Mutational analysis of a minibinder designed against superoxide dismutase

The target was superoxide dismutase, with the sequence: MRAICVIGGDVSGIVEFVQDKPDHLMKVTGYLNNLPKGYHGIHIHEYGDVSNGCTSAGEHLNPFNKNHGGPMDAERHLGDLGNVYSKGKNCVTQVDIVDNMISLYGPHNILGRCLVVHAMKDDYGRGSNELSKITGNAGSRLGCGIIGVKHEPTVTF

The starting minibinder had the sequence: NTEAKLKFVLKKMAQYDKELDQAYAEAAAKGDDVPEVLEKFIDKNPGGFMRDGKLILRLNDPISGEVFEFELTEEEYKELMRKNAEQQAAQ

Predicted starting complex, target first:
């Protein structure tokens, strides 16, 4: 199955999610524009609700009530995808992530949820303050989009 | 072989977690900001990614800067993550 997210806001881009079968790894690929230089947290938030910009998307997708962590940590939110690195606003940022936790299938699938790109780096839950275990200190939401099923036009007459 | 490769990767992941946790503890004790080690860890340890149709795991020692890359199958990656979760839970 394939899903797609069109990112809008101060940051724009397109991110695709590909998972061939329910037990396969998720491949997350795409690009982001207008991202300031540095590391930026990238997470799946619970609600595909952009009625109040990215704020209406709620918190990180966390159906198992875990603390925030990095993508390689066992203790992480389901939606915790880590960071992307931007060379600066005038450069295109490539997204290239493989994840073993998020899925397009099952009761906690990511369809209809929101992908959010944050202003600051995700500290992988290793910061010295309590907010580190909730948000990774990634800060405000620069851009977001709803994750939907991708249309694949393949019909030839 | 697969078992030896995964054992090596798991050992490195545990080592880097400890190095990073210790660097954070030292910074906090001094009242310092986020340590440079975290930036190196984030920058150089993206986890798994696809390169030329192959699944690559990159590891970087946040202290020494030594880099390892491993080509894994999807089954090897899933087994690695399962074993890493067990290893982290034992701490």
């Amino acid at each position: 199955m394939r899903a797609i997210c069109v990112i809008g806001g101060d940051v724009s881009g397109i991110v695709e999610f590909v998972q061939d079968k329910p037990d396969h790894l998720m491949k997350v690929t795409g690009y982001l524009n207008n991202l300031p230089k540095g590391y930026h947290g990238i997470h799946i938030h619970e609600y595909g609700d952009v009625s109040n910009g990215c704020t209406s998307a709620g918190e990180h997708l966390n159906p198992f009530n875990k603390n925030h962590g990095g993508p390689m940590d066992a203790e992480r939110h389901l939606g915790d995808l880590g960071n992307v690195y931007s060379k600066g606003k005038n450069c295109v940022t490539q997204v290239d992530i493989v994840d073993n936790m998020i899925s397009l299938y099952g009761p906690h699938n990511i369809l209809g949820r929101c992908l959010v790109v944050h202003a600051m780096k995700d500290d992988y839950g290793r910061g010295s303050n309590e907010l580190s275990k909730i948000t990774g200190n990634a800060g405000s939401r620069l851009g977001c989009g709803i994750i939907g099923v991708k249309h694949e036009p393949t019909v030839t007459f | 072989n697969t078992e030896a490769k995964l054992k090596f990767v798991l050992k490195k992941m545990a080592q880097y977690d400890k190095e990073l946790d210790q660097a954070y503890a030292e910074a906090a004790a001094k009242g310092d900001d986020v340590p440079e080690v975290l930036e190196k860890f984030i920058d150089k340890n993206p986890g798994g990614f696809m390169r030329d149709g192959k699944l690559i795991l990159r590891l970087n020692d946040p202290i020494s800067g030594e880099v390892f890359e491993f080509e894994l199958t999807e089954e090897e990656y899933k087994e690695l993550m399962r074993k890493n979760a067990e290893q982290q839970a034992a701490q």

All structures and binding effects described here were predicted by computation, and none was measured in the laboratory.

Benchmarked against the starting design, which served as the first parent, the Leu38Ala variant ranked about equally for predicted binding. Leu38, in helix 2 of the binder, had only grazed target Asp123, and alanine made no steady contact, so the longer side chain probably contributed little. Elsewhere, binder Leu57 gained packing against target Met72, while binder Ile42 lost its packing against target Tyr39. The mutation was not kept.

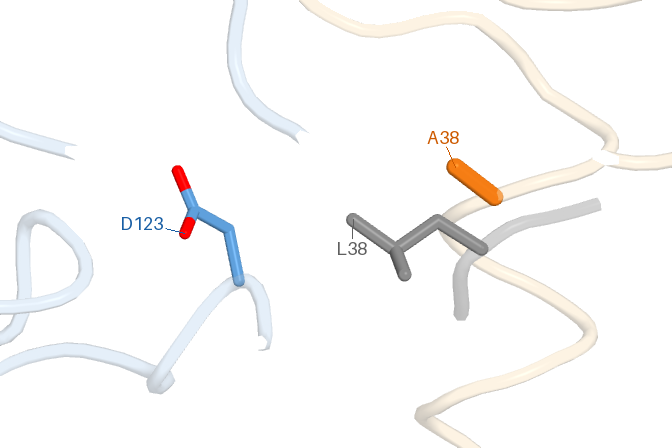
Leu38Ala beside target Asp123, with the old side chain in gray, the new one in orange and the target residue in blue. The close-ups each come from a single predicted structure, whose polar contacts are dashed; a bond that most other predictions lack is treated as absent in the text.

Upon the Asp43Gly mutation, the complex was predicted to form more readily. Asp43, in a binder loop, had rested against target Tyr39 and hydrogen-bonded to it through both side chain and backbone. Glycine kept only the backbone bond, so the contacts alone did not explain the gain. One possibility is that stripping water from the carboxylate cost more than its hydrogen bond repaid. This variant became the parent.

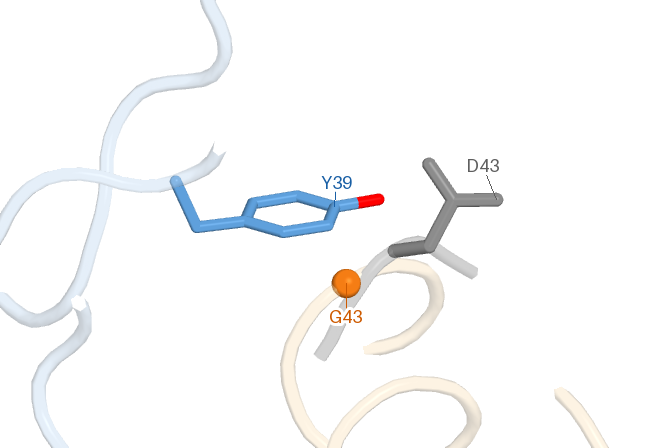
Asp43Gly and target Tyr39.

The double mutation Tyr77Ser+Met81Ser was computed to be strongly destabilizing for binding. In the parent, these helix 3 residues covered adjoining parts of the target, with Tyr77 against target Leu25 and Asn100, and Met81 against target Met72 and Asn100. With serine at both positions, the binder could not be placed reliably on the target. Small polar side chains presumably could not replace that buried surface, although the loss could not be apportioned between the two mutations. Both were discarded.

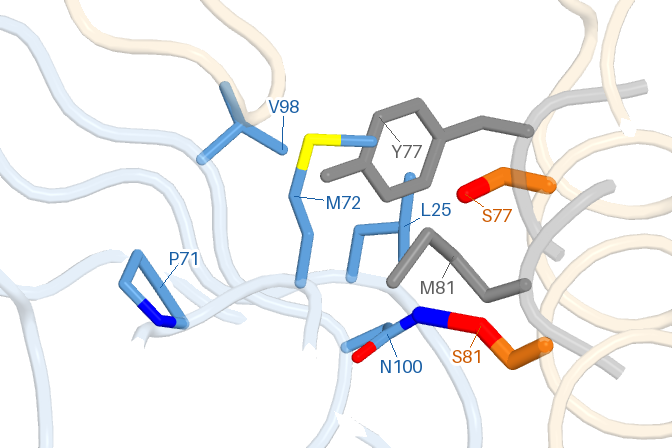
Tyr77Ser+Met81Ser with target Leu25, Pro71, Met72, Val98 and Asn100.

The Glu74Val mutant was expected to bind the target less avidly than the parent. Glu74, in helix 3, had formed a salt bridge with target Lys27 and a hydrogen bond to the backbone of target Leu25, while also lying against that leucine. Valine preserved only the packing, which suggested that the polar interactions mattered. Binder Asn45 gained a hydrogen bond to the backbone of target Asn83, and binder Ile42 lost contact with target Tyr124. The parent was retained.

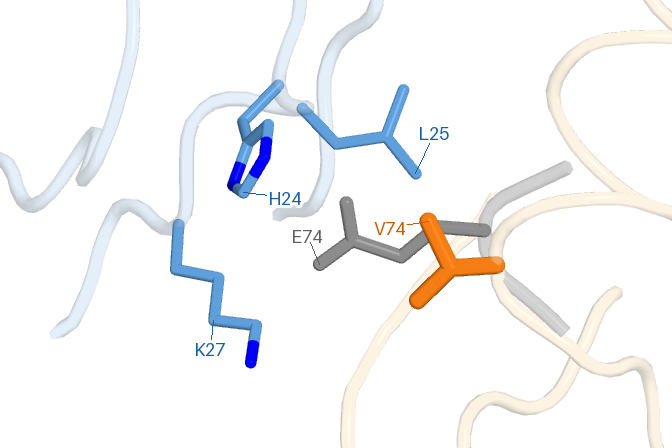
Glu74Val with target His24, Leu25 and Lys27.

Compared with the parent, Glu39Asn+Glu74Asp ranked about equally for modelled binding and was not adopted. In helix 2, Asn39 replaced a salt bridge to target Lys121 with a hydrogen bond. In helix 3, the shorter Asp74 gave up the bond to the backbone of target Leu25, but still touched that residue and still paired with target Lys27. Taken with the valine result, this pointed to the negative charge as the more important feature of binder position 74.

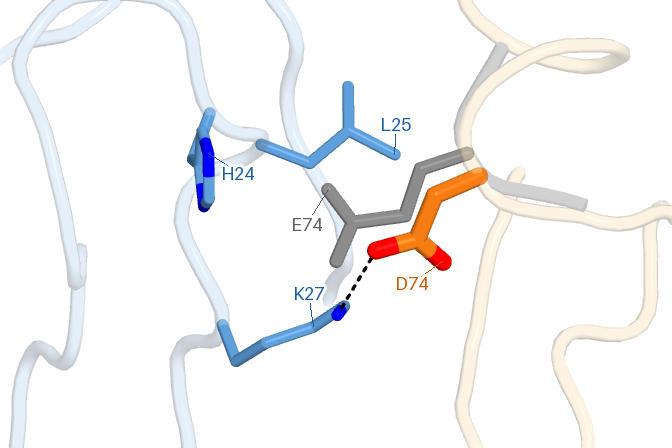
The Glu74Asp mutation with target His24, Leu25 and Lys27.

With Leu38Tyr+Gly48Tyr, the complex was predicted to form far less readily, and no dependable binding arrangement emerged. In the parent, Leu38 of helix 2 lay against target Asp123 and Arg126, and Gly48 of strand 1 shared a backbone-to-backbone hydrogen bond with target Val98. Such a bond brings two main chains close together and may have left no room for an aromatic ring, but crowding at position 38 could also have been responsible. Neither mutation was kept.

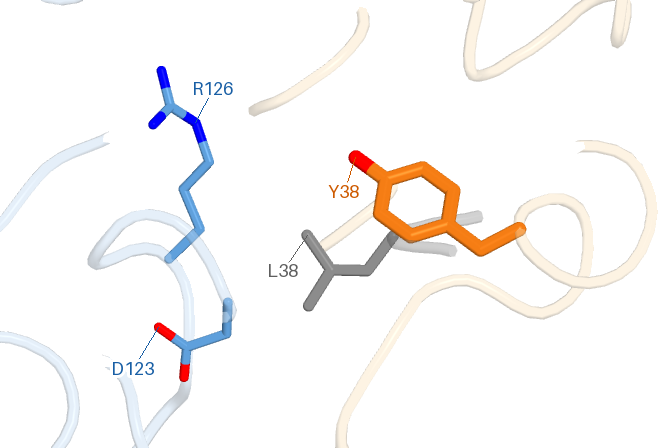
Leu38Tyr near target Asp123 and Arg126, with the variant superimposed on the parent's pose.

For Tyr24Phe+Leu59Phe, the predicted effect on binding was neutral. Tyr24, in helix 1, had contacted target Arg126 and Gly127 and hydrogen-bonded to their backbone. Phenylalanine, lacking the hydroxyl, lost those bonds and settled against target Asp123 and Arg126. In strand 2, Phe59 only brushed target Met72, against which leucine had packed. Elsewhere, binder Asp21 gained a salt bridge with target Arg126 and binder Asn45 engaged target Asn83, whereas binder Phe41 lost its packing with target Tyr124 and binder Gln88 its hydrogen bond to target Asp73. These gains and losses may have offset one another, and the parent was unchanged.

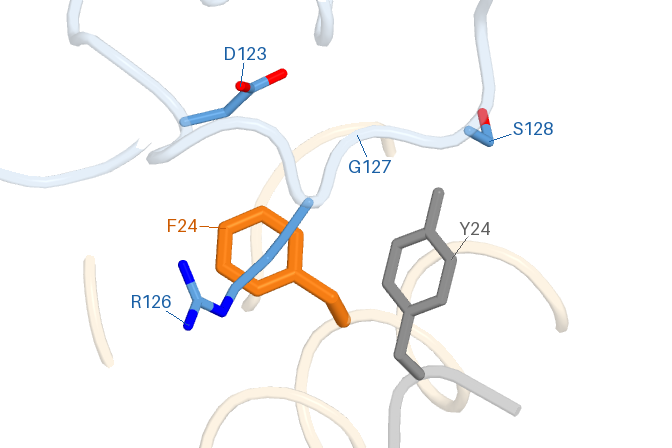
Tyr24Phe with target Asp123, Arg126, Gly127 and Ser128.

The Ile42Phe mutant was expected to bind much as the parent did. Isoleucine at this loop position had contacted target Lys121 and Tyr124. Phenylalanine lay against target Tyr39 and Tyr124 and made a backbone hydrogen bond to the former. The site thus appeared to accept either hydrophobic side chain, exchanging one partner for another without net benefit. The mutation was not carried forward.

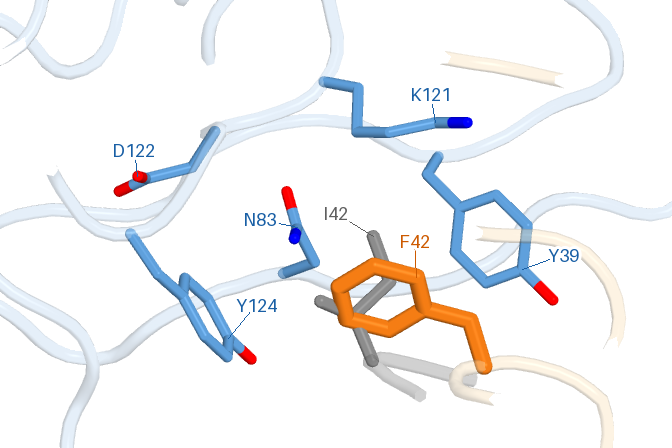
Ile42Phe among target Tyr39, Asn83, Lys121 and Tyr124, with the parent binder superimposed on the new pose.

Set against the parent, Gln88Asn ranked lower for predicted binding. Gln88, in helix 3, had hydrogen-bonded to target Asp73 and to the backbone of target Ala74, whereas asparagine merely touched Ala74. Both side chains end in an amide, so the likely cause was the reach lost with one methylene group. New packing of binder Ile42 against target Asp123 and of binder Leu57 against target Met72 did not compensate, and glutamine was retained.

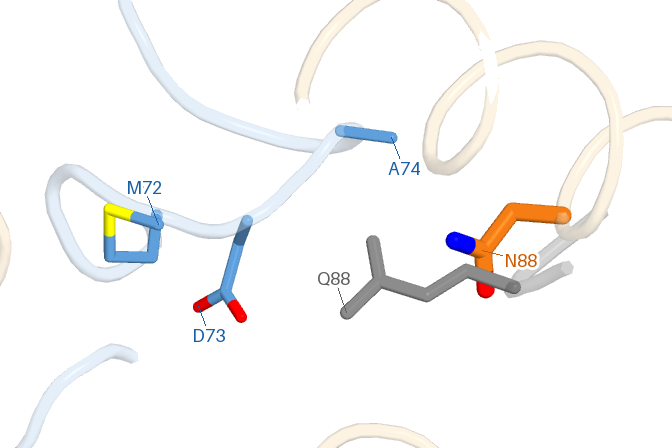
Gln88Asn with target Met72, Asp73 and Ala74.

Upon the Met81Arg mutation, the modelled complex formed about as readily as before. Arginine preserved the packing of this helix 3 position against target Met72 and Asn100, probably through its long aliphatic stem, and added hydrogen bonds to target Asn100 and the backbone of target Pro71. It also brought a positive charge close to target Arg76, which may have cancelled the benefit. Binder Asp21 gained a salt bridge with target Arg126, and binder Tyr77 lost contact with target Asn100. Methionine stayed in the parent.

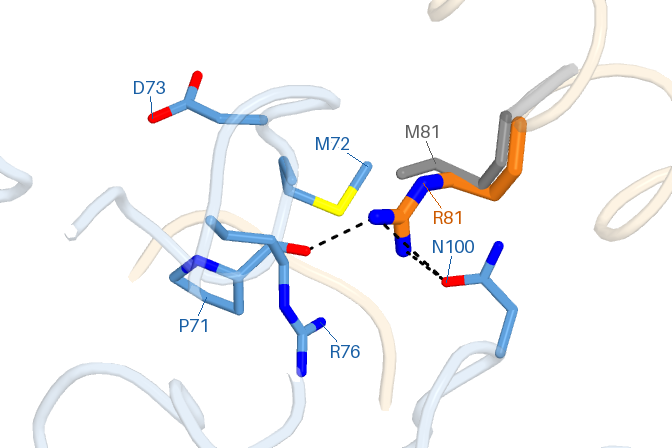
Met81Arg with target Pro71, Met72, Asp73, Arg76 and Asn100.

The Glu74Leu mutation was predicted to be strongly destabilizing for binding and was discarded. Leucine packed against target His24 and Leu25, and binder Gln88 gained packing with target Ala74, but the salt bridge to target Lys27 and the bond to the Leu25 backbone were gone. As with valine, nonpolar contact seemed a poor substitute for the charge pair. The contacts did not show why leucine fared so much worse.

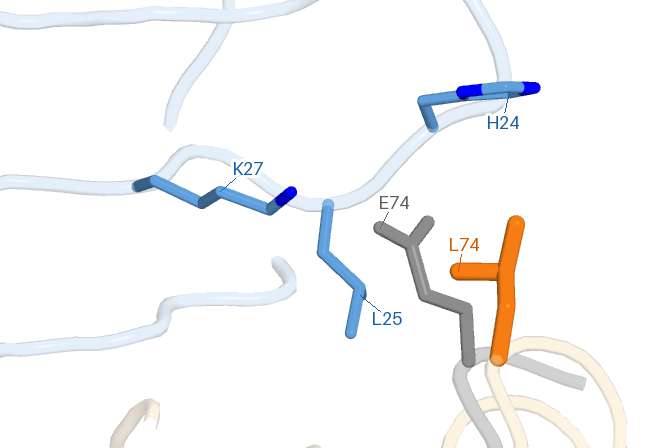
Glu74Leu with target His24, Leu25 and Lys27.

The Glu74Asn mutant was expected to bind less avidly than the parent and was not adopted. Asparagine stayed against target Leu25 but formed neither the hydrogen bond to its backbone nor the salt bridge with target Lys27. Aspartate, which is nearly the same size and also lacked that hydrogen bond, had been tolerated alongside Glu39Asn. The comparison supported the inference that this position needed a negative charge, and that polarity alone was insufficient.

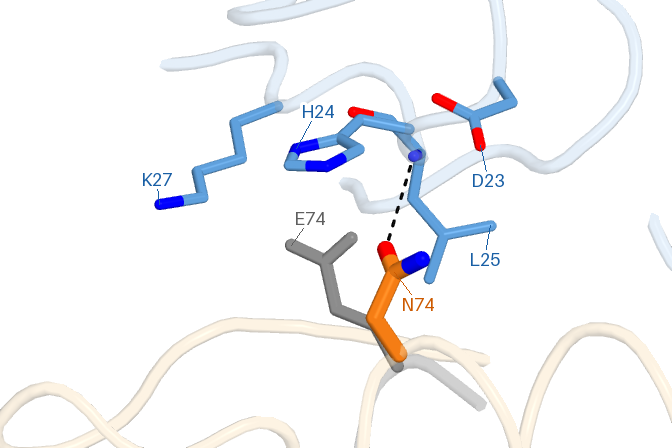
Glu74Asn with target Asp23, His24, Leu25 and Lys27.

Benchmarked against the parent, the helix 3 variant Met81Ile+Ala85Met ranked lower for computed binding. Isoleucine still contacted target Met72 and Asn100, and Met85 reached target Ala74 and Met101, where alanine had scarcely touched Ala74. Binder Tyr77 lost contact with target Asn100, but this had also occurred in the neutral Met81Arg variant. The contacts therefore offered no clear explanation. A β-branched residue may have suited the helix poorly, or Met85 may have crowded the interface. Neither mutation was tested alone, and neither was kept.

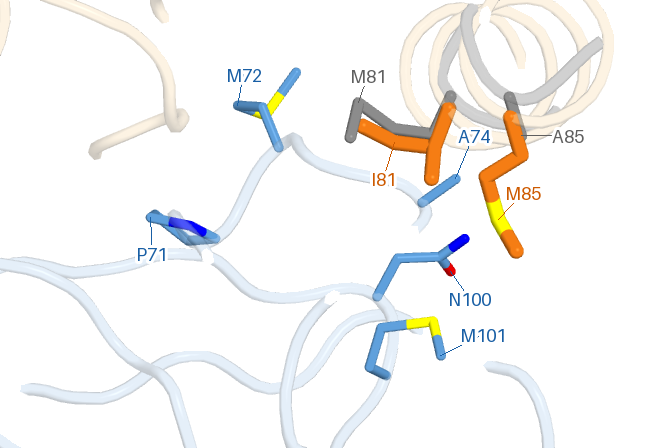
Met81Ile+Ala85Met with target Pro71, Met72, Ala74, Asn100 and Met101.

With Met50Leu, the complex was predicted to form about as readily as with the parent. Leucine reproduced the contacts of methionine in strand 1, lying against target Lys27 and Val98 and keeping the backbone hydrogen bond to target Asp96. A hydrophobic side chain of similar size was apparently sufficient here, and the parent was left as it was.

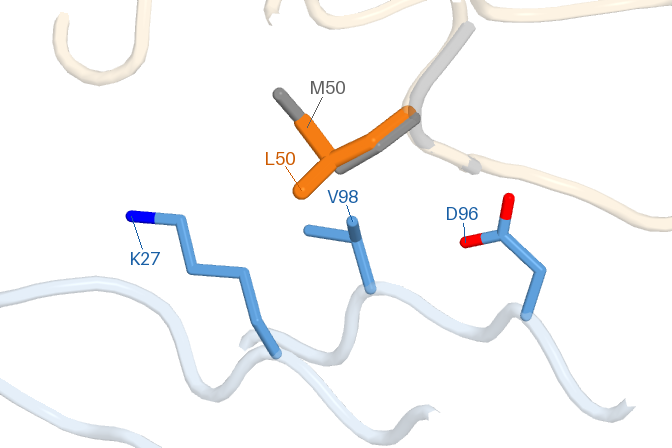
Met50Leu with target Lys27, Asp96 and Val98.

For Met81Glu, the computed effect on binding was strongly destabilizing. Glutamate touched and hydrogen-bonded to target Asn100 but no longer packed against target Met72. Binder Leu57 gained contact with that methionine, and binder Tyr77 again lost contact with target Asn100. Since arginine had been tolerated, charge as such was unlikely to be the problem. More plausibly, position 81 needed enough nonpolar length to cover target Met72, and a carboxylate was costly to bury there. The mutation was rejected.

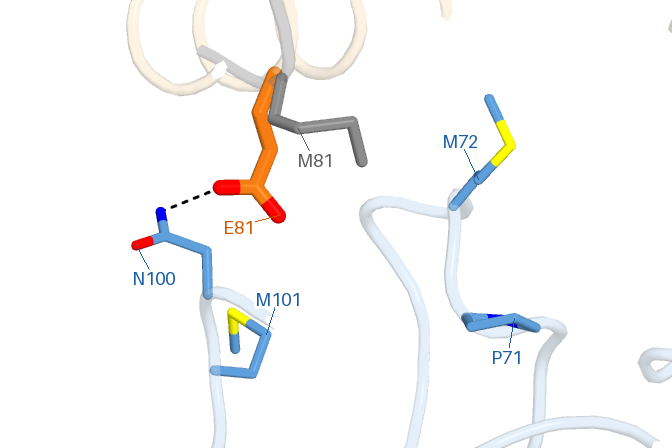
Met81Glu with target Pro71, Met72, Asn100 and Met101.

The Gly43Ser mutant was expected to bind about as well as the parent, and glycine was retained. Serine made the same backbone hydrogen bond from the binder loop to target Tyr39. This suggested that the earlier gain at position 43 came from removing aspartate, rather than from a backbone conformation available only to glycine.

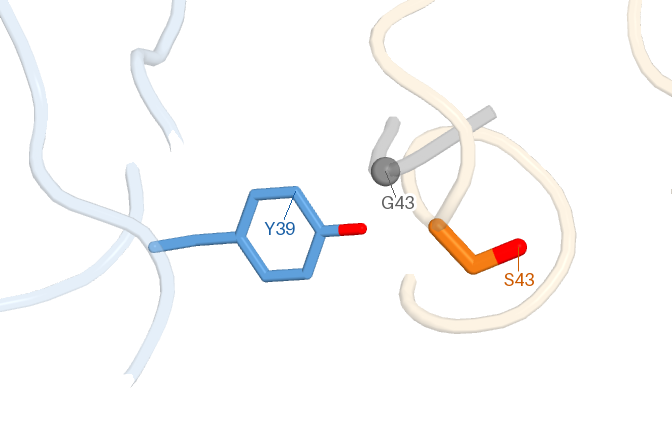
Gly43Ser and target Tyr39.

Relative to the parent, Asn45Thr+Gly48Ala ranked higher for predicted binding. In strand 1, Ala48 kept the backbone-to-backbone hydrogen bond with target Val98 and added packing against it. In the loop, Thr45 lightly touched target Tyr39, Asn83, Tyr85 and Tyr124, where asparagine had made no steady contact. The contacts of helix 1 also shifted: Tyr16 met target Met72, Asp21 formed a salt bridge with target Arg126, and Tyr24 exchanged target Gly127 for Asp123. In helix 2, Glu39 lost its salt bridge with target Lys121 and Phe41 its packing with target Tyr124. A methyl group filling space beside target Val98 was a plausible source of the gain, but its effect could not be separated from that of Thr45. Both mutations were carried forward.

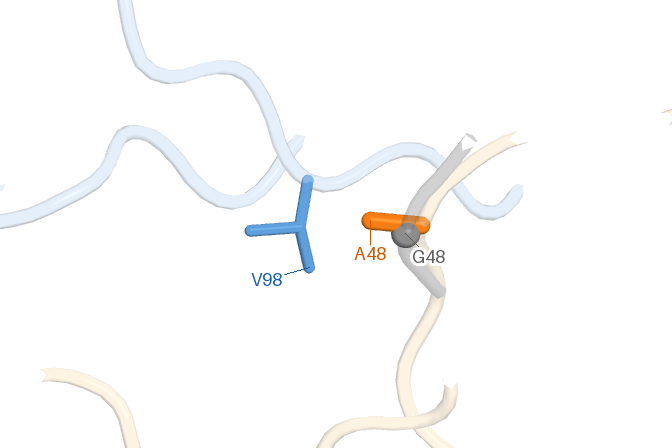
The Gly48Ala mutation and target Val98.

The best design overall was Asp43Gly+Asn45Thr+Gly48Ala, which ranked far above the starting design for predicted binding and had a confidently modelled interface. Its sequence was: NTEAKLKFVLKKMAQYDKELDQAYAEAAAKGDDVPEVLEKFIGKTPGAFMRDGKLILRLNDPISGEVFEFELTEEEYKELMRKNAEQQAAQ

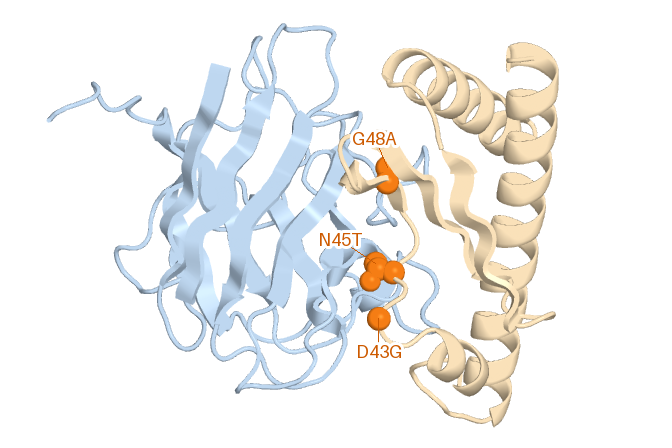
The whole final complex, with the target in pale blue, the binder in pale orange and the side chains that differ from the starting design as orange spheres.

Overall, the predictions favored a binder anchored by helix 3. They called for an acidic residue at position 74 to pair with target Lys27, a long side chain such as methionine or arginine at 81 to cover target Met72 and Asn100, and glutamine at 88 to reach the backbone of target Ala74. Binder Tyr77 lay against target Leu25, although its contribution was never isolated. Strand 1 bonded through its backbone to target Asp96 and Val98, and was well served by methionine or leucine at 50 and by alanine at 48, introduced together with threonine at 45. Loop position 43 favored a small, uncharged residue bonded through its backbone to target Tyr39. Helix 1 supplied packing and a salt bridge at target Arg126, and binder positions 24, 39, 42 and 59 tolerated the substitutions tried. The predictions argued against removing the charge at 74, shortening the side chain at 88, or placing aspartate at 43 or glutamate at 81. They also disfavored the combinations of serines at 77 and 81, tyrosines at 38 and 48, and isoleucine at 81 with methionine at 85.